# Nanobody variants against a response regulator receiver protein

The site on this response regulator receiver protein from Pseudomonadota posed a problem of mixed chemistry: a binder had to cover exposed hydrophobic helical side chains while accommodating the lysines, arginines and loop backbone around them. Nothing was tested at the bench, and all structures and effects on binding were computed predictions.

Target sequence: MLHCFIVDDSDIIRKFTRLIFENLGFRVSEADGPVAAFERLRTESPDYILVDWRLPDTNSIEFIAKLRTLPLDQRPYIIYLVTENEPHEIKRALAAGADSFLLKPFNREIIEMKLAEIRVTA

Starting nanobody sequence: QLQLVESGGGLVQAGGSMRLSCAASGSVRNHIMGWHRQAPGKQRELVAAIYDEYTIYDDSVKGRFTISRDNTKNTVYLQMNSLKVEDTAVYYCARLKWMLPGEPDYWGQGTQVTVSS

Folding the sequences together gives this model.
């Protein structure tokens, strides 16, 4: 069972995102900010991490860079979640260690297509 | 401008049922739609939300309340069963965009629900 870890400070968005991934057969865990995320990652090594572009008390790109320094059992696929296609910000997130990005809003079909794309290019 | 108009509120005895409706002046299809409530002296809180085929509920209403929508009528519903006095509040229909931080961008005027013992 693949493990998806969602880092997003919006309770509603996290809950719907969780439901989409669980419906696709994932085990899901979540954090509402960077402190909670780092605590959970001390004992978990997810296959995917979704990082929202806006997090409380920190820059999400800096957070991604810090994630890449953690001694995780495996290298997670990191998806940077954005509401607008801002090339400079997306490039900075990729340079910091994100593997791709995804525009909000998304639904089951959009997530299935993204996951299929990842599997083909992996 | 999207307009949201709630209806269906009123006075009901504890244990009773009530259905709220929210008529939207435009499409609600690809949006997160929600019902929030605000009891006297309390902050507005999410009761239920619907997006695509998925629904979420506050723990205090799970199993008693059902959110649904009719996209052909641009209407969202909240069926409330087994009502309790603590369900007394002004109920608001809201639309949430997938914008930061995912807060509602449109609110209805609200409809009062009063549950008497």
């Amino acid at each position: 069972m693949l493990h998806c870890f969602i880092v997003d400070d919006s309770d509603i968005i996290r809950k719907f995102t969780r439901l989409i991934f669980e419906n696709l057969g994932f085990r899901v865990s979540e954090a509402d900010g960077p402190v909670a995320a780092f605590e959970r990652l001390r004992t978990e090594s997810p296959d995917y991490i979704l990082v929202d572009w806006r997090l409380p008390d920190t820059n999400s790109i800096e957070f991604i860079a810090k994630l890449r320094t953690l001694p995780l059992d495996q290298r997670p696929y990191i998806i940077y979640l954005v509401t607008e296609n801002e090339p400079h910000e997306i490039k900075r997130a990729l340079a910091a260690g994100a593997d791709s990005f995804l525009l909000k809003p998304f639904n089951r079909e959009i997530i299935e297509m993204k996951l299929a794309e990842i599997r083909v290019t992996a | 401008q999207l307009q949201l108009v709630e209806s269906g509120g009123g006075l009901v005895q504890a244990g009773g049922s009530m259905r709220l409706s929210c008529a939207a002046s435009g499409s609600v299809r690809n949006h997160i739609m929600g019902w929030h409530r605000q009891a006297p002296g309390k902050q507005r809180e999410l009761v239920a939300a619907i997006y695509d085929e998925y629904t979420i509920y506050d723990d205090s209403v799970k199993g008693r309340f059902t959110i649904s929508r009719d996209n052909t009528k641009n209407t969202v519903y909240l069926q409330m069963n087994s009502l309790k006095v603590e369900d007394t509040a002004v109920y608001y229909c809201a639309r949430l965009k997938w914008m930061l931080p995912g807060e509602p961008d449109y609110w209805g005027q609200g409809t009062q629900v009063t549950v008497s013992s």

Numbering ran sequentially along each chain and followed no antibody scheme. Initially, binder I32, L46, A49, Y51, Y54, I56 and L96 covered the target helix between I12 and N23. Binder Y51 also hydrogen-bonded to the backbone of target F106, while binder W98 lay against target I13, K104 and P105. Each variant was compared with the parent sequence, meaning the best design up to that point.

## Variant 1: W98->N, M99->T, L100->E

The CDR3 mutations W98->N, M99->T and L100->E were predicted to be tolerated, with no clear change, so the parent sequence stayed. Asparagine retained target P105 but lost I13 and K104, glutamate only grazed target R54, and position 99 remained marginal. New contacts from binder Y51 to target P105 and binder P101 to target I13 may have compensated.

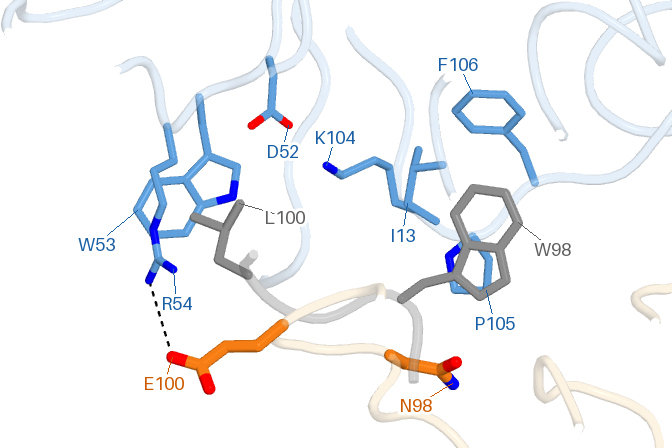
W98->N and L100->E near target I13, R54, K104 and P105, with old side chains gray, new ones orange and target residues blue. These views use one predicted model apiece and draw its polar contacts as dashes; only those that persist from model to model count as bonds in the text.

## Variant 2: I32->W, L96->W

Introducing I32->W in CDR1 and L96->W in CDR3 was predicted to be severely damaging. Both original residues had rested on target I12, and binder I32 also on target F16. Neither tryptophan could be placed reliably, so crowding by the two large rings was only a plausible explanation.

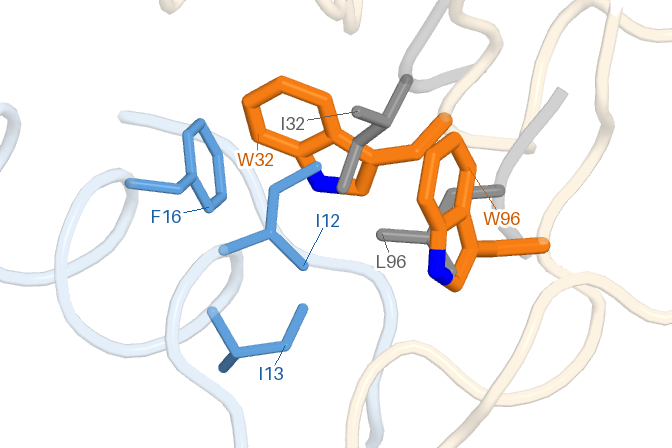
I32->W and L96->W beside target I12, I13 and F16.

## Variant 3: Y54->F, I56->L

With Y54->F and I56->L in CDR2, the variant outperformed the parent sequence in silico and replaced it. Phenylalanine kept tyrosine's contacts with target F16, L19, I20 and N23. Leucine retained target K15 and F16 and exchanged I12 for L19. Shedding a hydroxyl may have suited this largely nonpolar surface, although the two mutations were not separated here.

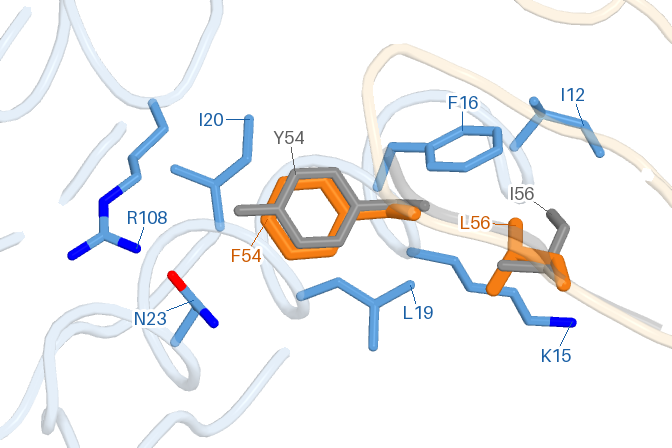
Y54->F and I56->L with target I12, K15, F16, L19, I20 and N23.

## Variant 4: Y51->M, W98->L

The combination of Y51->M and W98->L was inferior by the score. In the parent sequence, binder Y51 contacted target F16, F106 and N107; methionine met F16 and I20 and lacked the hydrogen bond to F106. Of tryptophan's target partners, now I13, K104, P105 and F106, leucine kept only P105. A new hydrogen bond from binder D52 to target N107 apparently fell short of compensating.

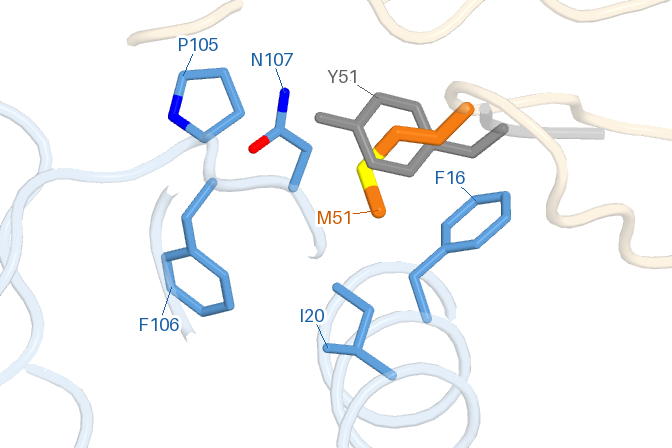
Y51->M among target F16, I20, F106 and N107.

## Variant 5: E53->Y, F54->M, W98->F

Together, E53->Y, F54->M and W98->F underperformed in silico. Binder position 53 lost its faint contact with target N23 and R108, methionine no longer reached target N23, and the smaller ring at 98 gave up target F106. The replacements at 54 and 98 remained hydrophobic, suggesting that shape and coverage also mattered.

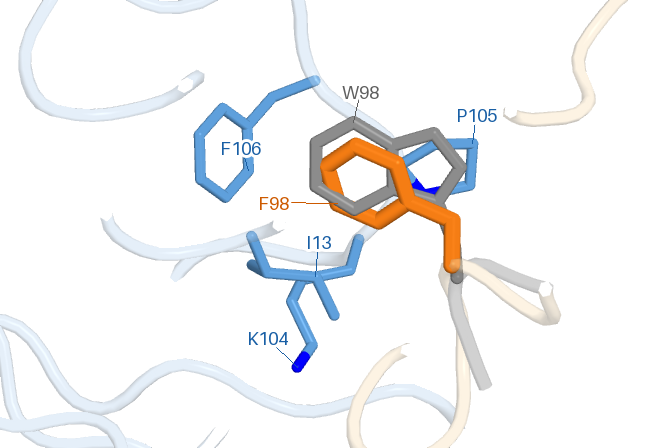
W98->F against target I13, K104, P105 and F106.

## Variant 6: A49->V

The single CDR2 mutation A49->V was predicted to be damaging. Valine contacted target F16 as alanine had, but binder I32 lost its own contact with that residue. The added methyl groups may have disturbed a close fit around the ring.

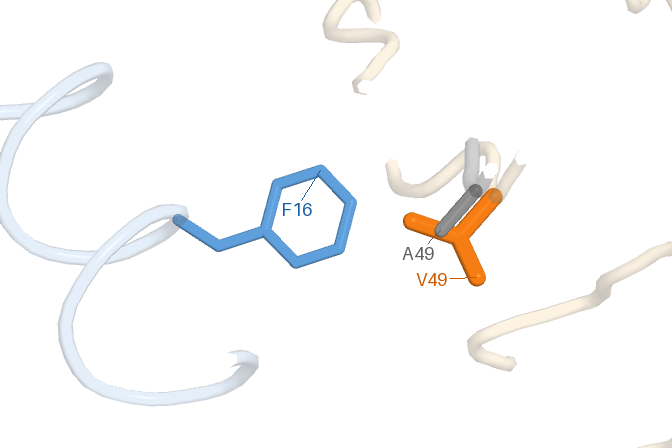
A49->V next to target F16.

## Variant 7: L56->V

Shortening a CDR2 side chain through L56->V gave a variant inferior by the score. Valine still met target K15 and F16 but no longer L19. Since nothing else was mutated, insufficient hydrophobic reach along the helix was the likely cause.

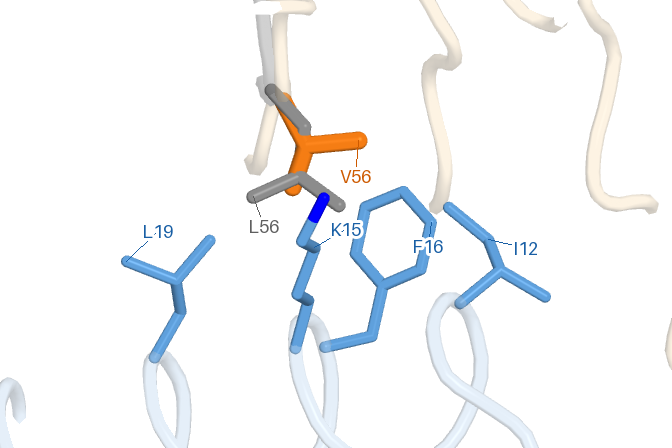
L56->V alongside target I12, K15, F16 and L19.

## Variant 8: K97->S

K97->S in CDR3 was predicted to be advantageous and entered the parent sequence. Lysine and serine both merely brushed target I13, so the contacts did not explain the gain. Removing a positive charge near a site bordered by basic residues was one possible contribution.

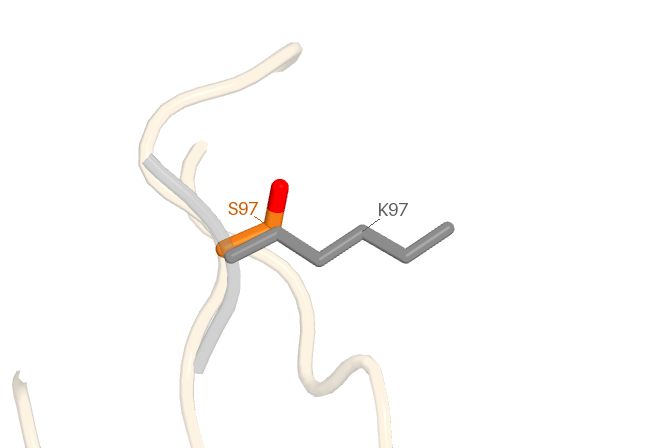
K97->S, with no target residue near enough to be drawn.

## Variant 9: I50->V, Y51->N

The CDR2 pair I50->V and Y51->N underperformed in silico by a wide margin. Position 50 had little contact in either form. Asparagine kept target F16 but lost N107 and F106, including the backbone hydrogen bond, and binder D52 lost its bond to the backbone of target R108. Detachment from this loop probably outweighed a new contact between binder E53 and target R108.

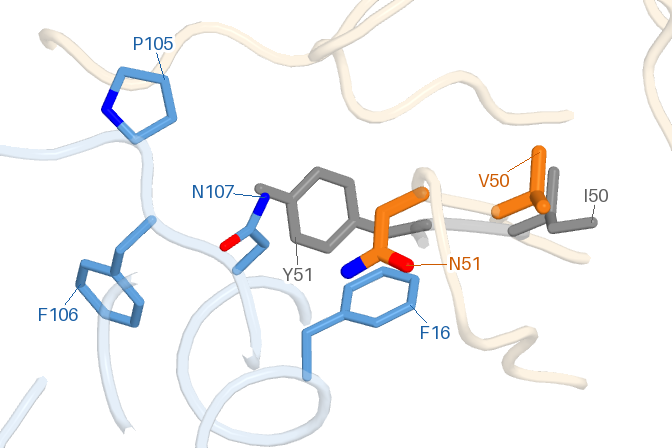
I50->V and Y51->N near target F16, P105, F106 and N107.

## Variant 10: T55->F, W98->T, L100->N

A variant carrying T55->F, W98->T and L100->N was inferior by the score. Position 55 only skimmed target F16 and L19, even with a ring. Threonine at 98 retained just target P105, and position 100 released target R54. Similar CDR3 losses had been tolerated in variant 1, so they were at most a partial explanation.

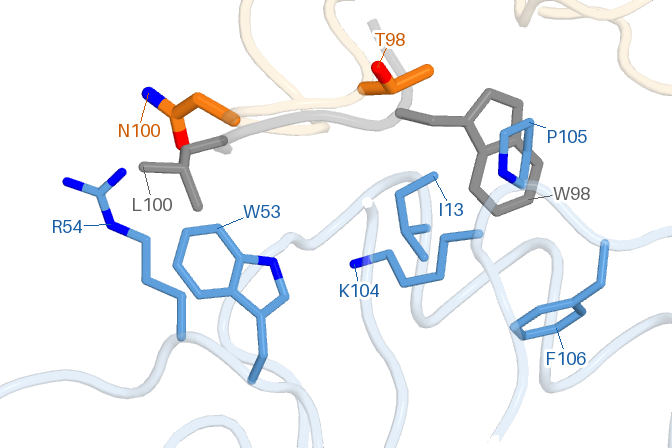
W98->T and L100->N with target I13, R54, K104, P105 and F106.

## Variant 11: Y51->Q, S97->V, L100->D

Y51->Q, S97->V and L100->D were jointly predicted to be damaging. Glutamine preserved the hydrogen bond to target F106 but not tyrosine's packing against F106 and N107, and valine made no lasting contact. Aspartate formed a salt bridge with target K104 yet sat near target D52, where repulsion may have offset it. The binder's own D52 again lost its bond to target R108.

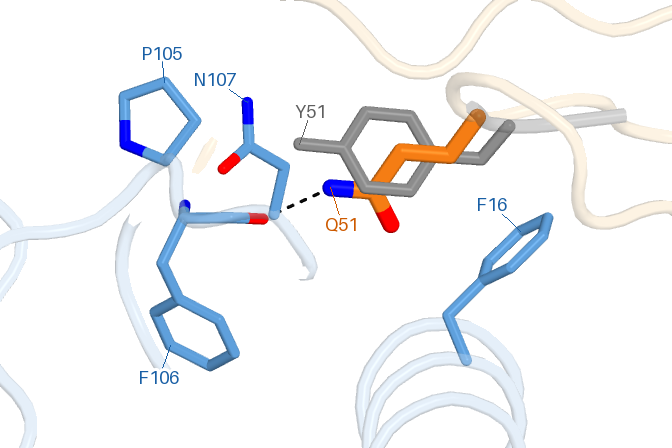
Y51->Q facing target F16, P105, F106 and N107.

## Variant 12: L56->I, M99->G, P104->R

Combining L56->I, M99->G and P104->R proved superior by the score, and all three were carried forward. Isoleucine kept the same helix partners, glycine largely withdrew from target T83, and binder position 104 had no persistent contact before or after. Binder L100 gained target P105, and binder P101 gained target E84. Glycine may have let CDR3 settle differently, though its effect was not isolated.

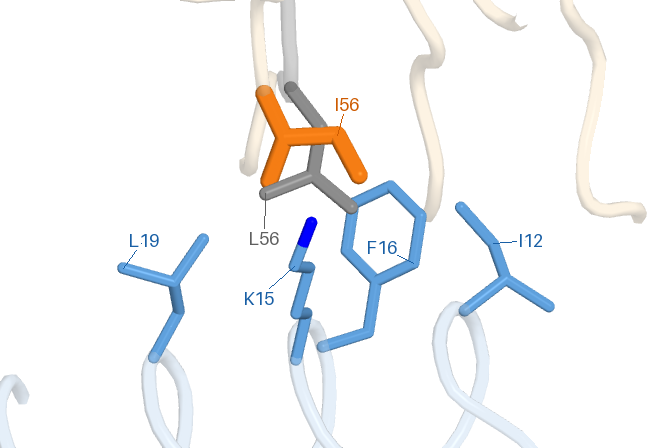
L56->I beside target I12, K15, F16 and L19.

## Variant 13: E53->Q, F54->N

With E53->Q and F54->N, the design underperformed in silico. Neutral glutamine lost the salt bridge that binder E53 now made with target R108. Asparagine hydrogen-bonded to target N23, but its packing shrank from F16, L19, I20, N23 and R108 to F16 and L19. The new bond seemed a poor exchange for a charge pair and aromatic coverage.

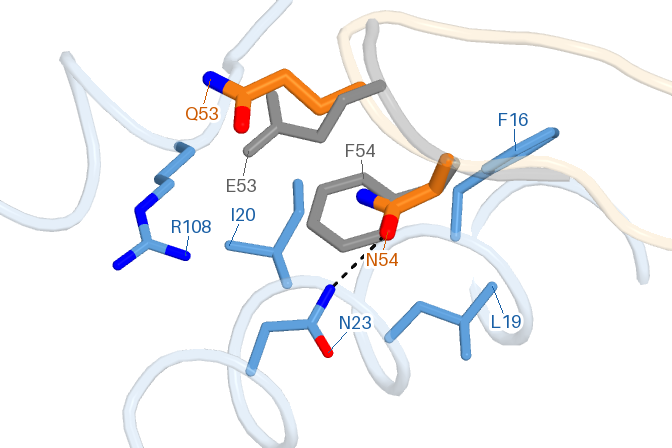
E53->Q and F54->N near target F16, L19, I20, N23 and R108.

## Variant 14: I56->L

I56->L alone was predicted to be tolerated, leaving the ranking essentially level, and isoleucine was retained. Both isomers contacted target K15, F16 and L19. Their equivalence suggested that the gains in variants 3 and 12 came from the accompanying mutations, although the backgrounds differed.

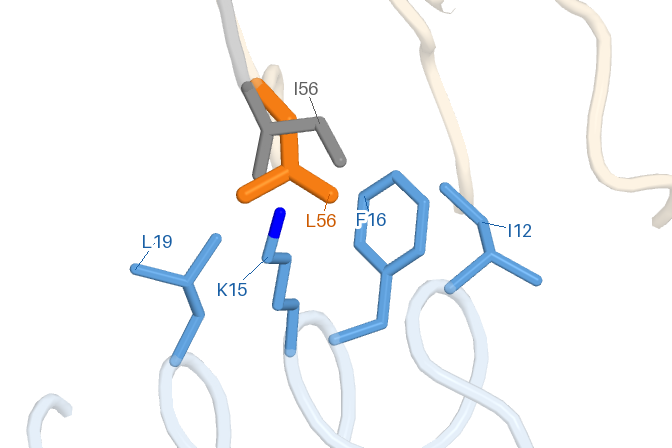
I56->L against target I12, K15, F16 and L19.

## Variant 15: F54->Y, I56->D, W98->F

The set F54->Y, I56->D and W98->F was far inferior by the score. Tyrosine kept the existing contacts and added a hydrogen bond to target R108. Aspartate formed a salt bridge with target K15 but left F16 and L19. Phenylalanine at 98 stopped packing against target K104 and F106, while gaining a backbone hydrogen bond to K104. Lost nonpolar coverage and a charge beside the hydrophobic patch plausibly outweighed the new polar bonds.

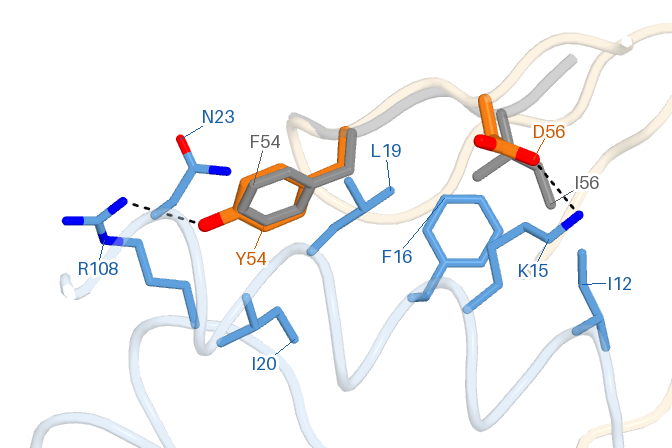
F54->Y and I56->D with target K15, F16, L19 and R108.

## Variant 16: Y51->W, G99->T

Pairing Y51->W with G99->T was predicted to be damaging. Tryptophan kept the bond to target F106 but traded N107 for P105, and threonine lay against target T83. Despite gains elsewhere, including a salt bridge from binder E103 to target R54, binder D52 lost its bond to target R108 and the CDR3 contacts acquired in variant 12 disappeared. Either mutation could have been responsible.

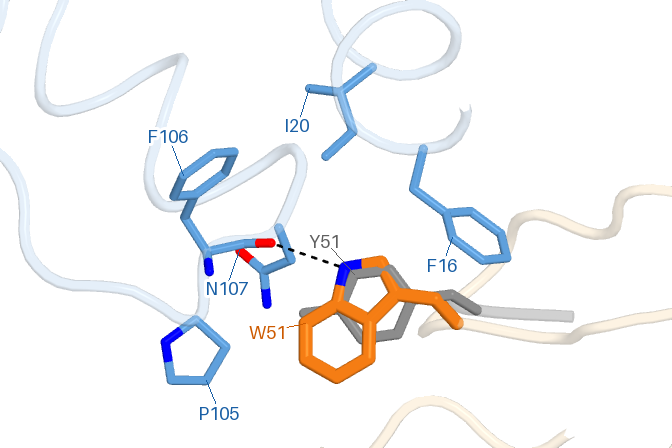
Y51->W among target F16, P105, F106 and N107.

## Variant 17: D52->L, F54->L, W98->I

The variant with D52->L, F54->L and W98->I underperformed drastically in silico. The original residues had engaged, respectively, target N107 and R108, the helix around target F16, and target I13 with the K104–F106 loop. The replacements could not be positioned with confidence, leaving the cause uncertain, although aliphatic side chains could supply neither hydrogen bonds nor flat aromatic faces.

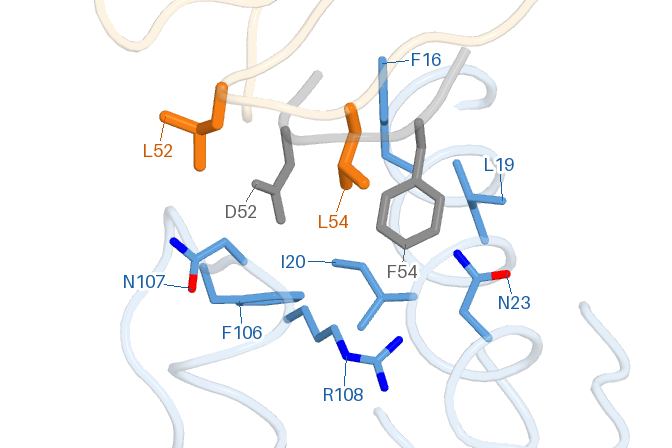
D52->L and F54->L near target F16, L19, I20, N107 and R108.

## Variant 18: Y51->K

On its own, Y51->K was inferior by the score. Lysine maintained contact with target F16 and the hydrogen bond to F106, but no longer packed against F106 or N107. Binder D52 and E53 both lost their polar links to target R108. As with glutamine, the hydrogen bond appeared insufficient without tyrosine's fit against the loop.

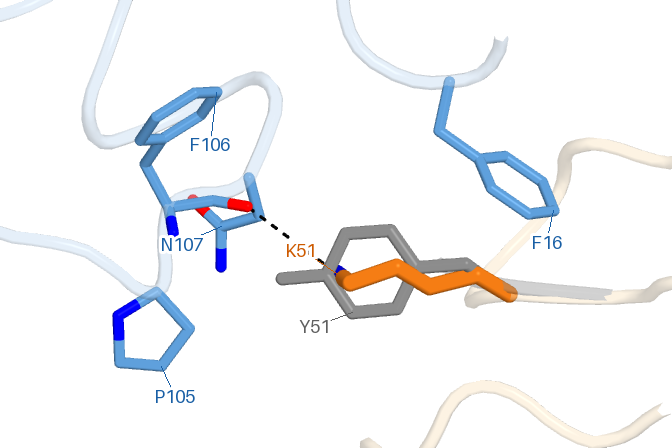
Y51->K beside target F16, P105, F106 and N107.

## The resulting design: Y54->F, K97->S, M99->G, P104->R

Variant 12 was the best overall, far superior to the start by the score and with a confidently predicted interface. Binder position 56 had returned to its original isoleucine.

Final nanobody sequence: QLQLVESGGGLVQAGGSMRLSCAASGSVRNHIMGWHRQAPGKQRELVAAIYDEFTIYDDSVKGRFTISRDNTKNTVYLQMNSLKVEDTAVYYCARLSWGLPGERDYWGQGTQVTVSS

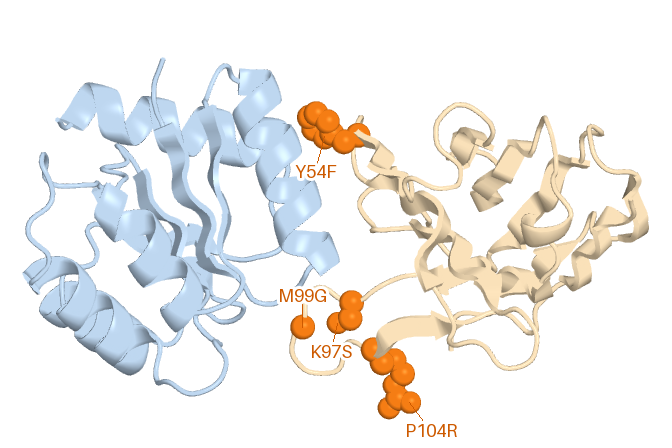
The whole final complex, with the target pale blue, the binder pale orange and side chains differing from the start as orange spheres.

## What the predictions favored

The predictions favored a binder that enclosed target F16 in nonpolar side chains while holding the neighboring loop. On the helix, this meant phenylalanine at binder position 54, isoleucine or leucine at 56 to reach target L19, and a small alanine at binder 49 alongside I32. Tyrosine at binder 51 linked helix and loop through ring packing and a hydrogen bond to the target backbone, and every variant that replaced it ranked lower. Binder D52 and E53 added polar links to target R108, though neither was mutated alone.

In the binder's CDR3, serine was preferred to lysine at 97, while glycine at 99 and arginine at 104 were supported only in combination. Tryptophan at 98 gave the broadest packing at that position, although one variant tolerated its loss. The predictions argued against paired tryptophans at binder 32 and 96, added bulk at 49, a shorter or acidic residue at 56, and giving up hydrophobic coverage of the helix for a hydrogen bond or salt bridge.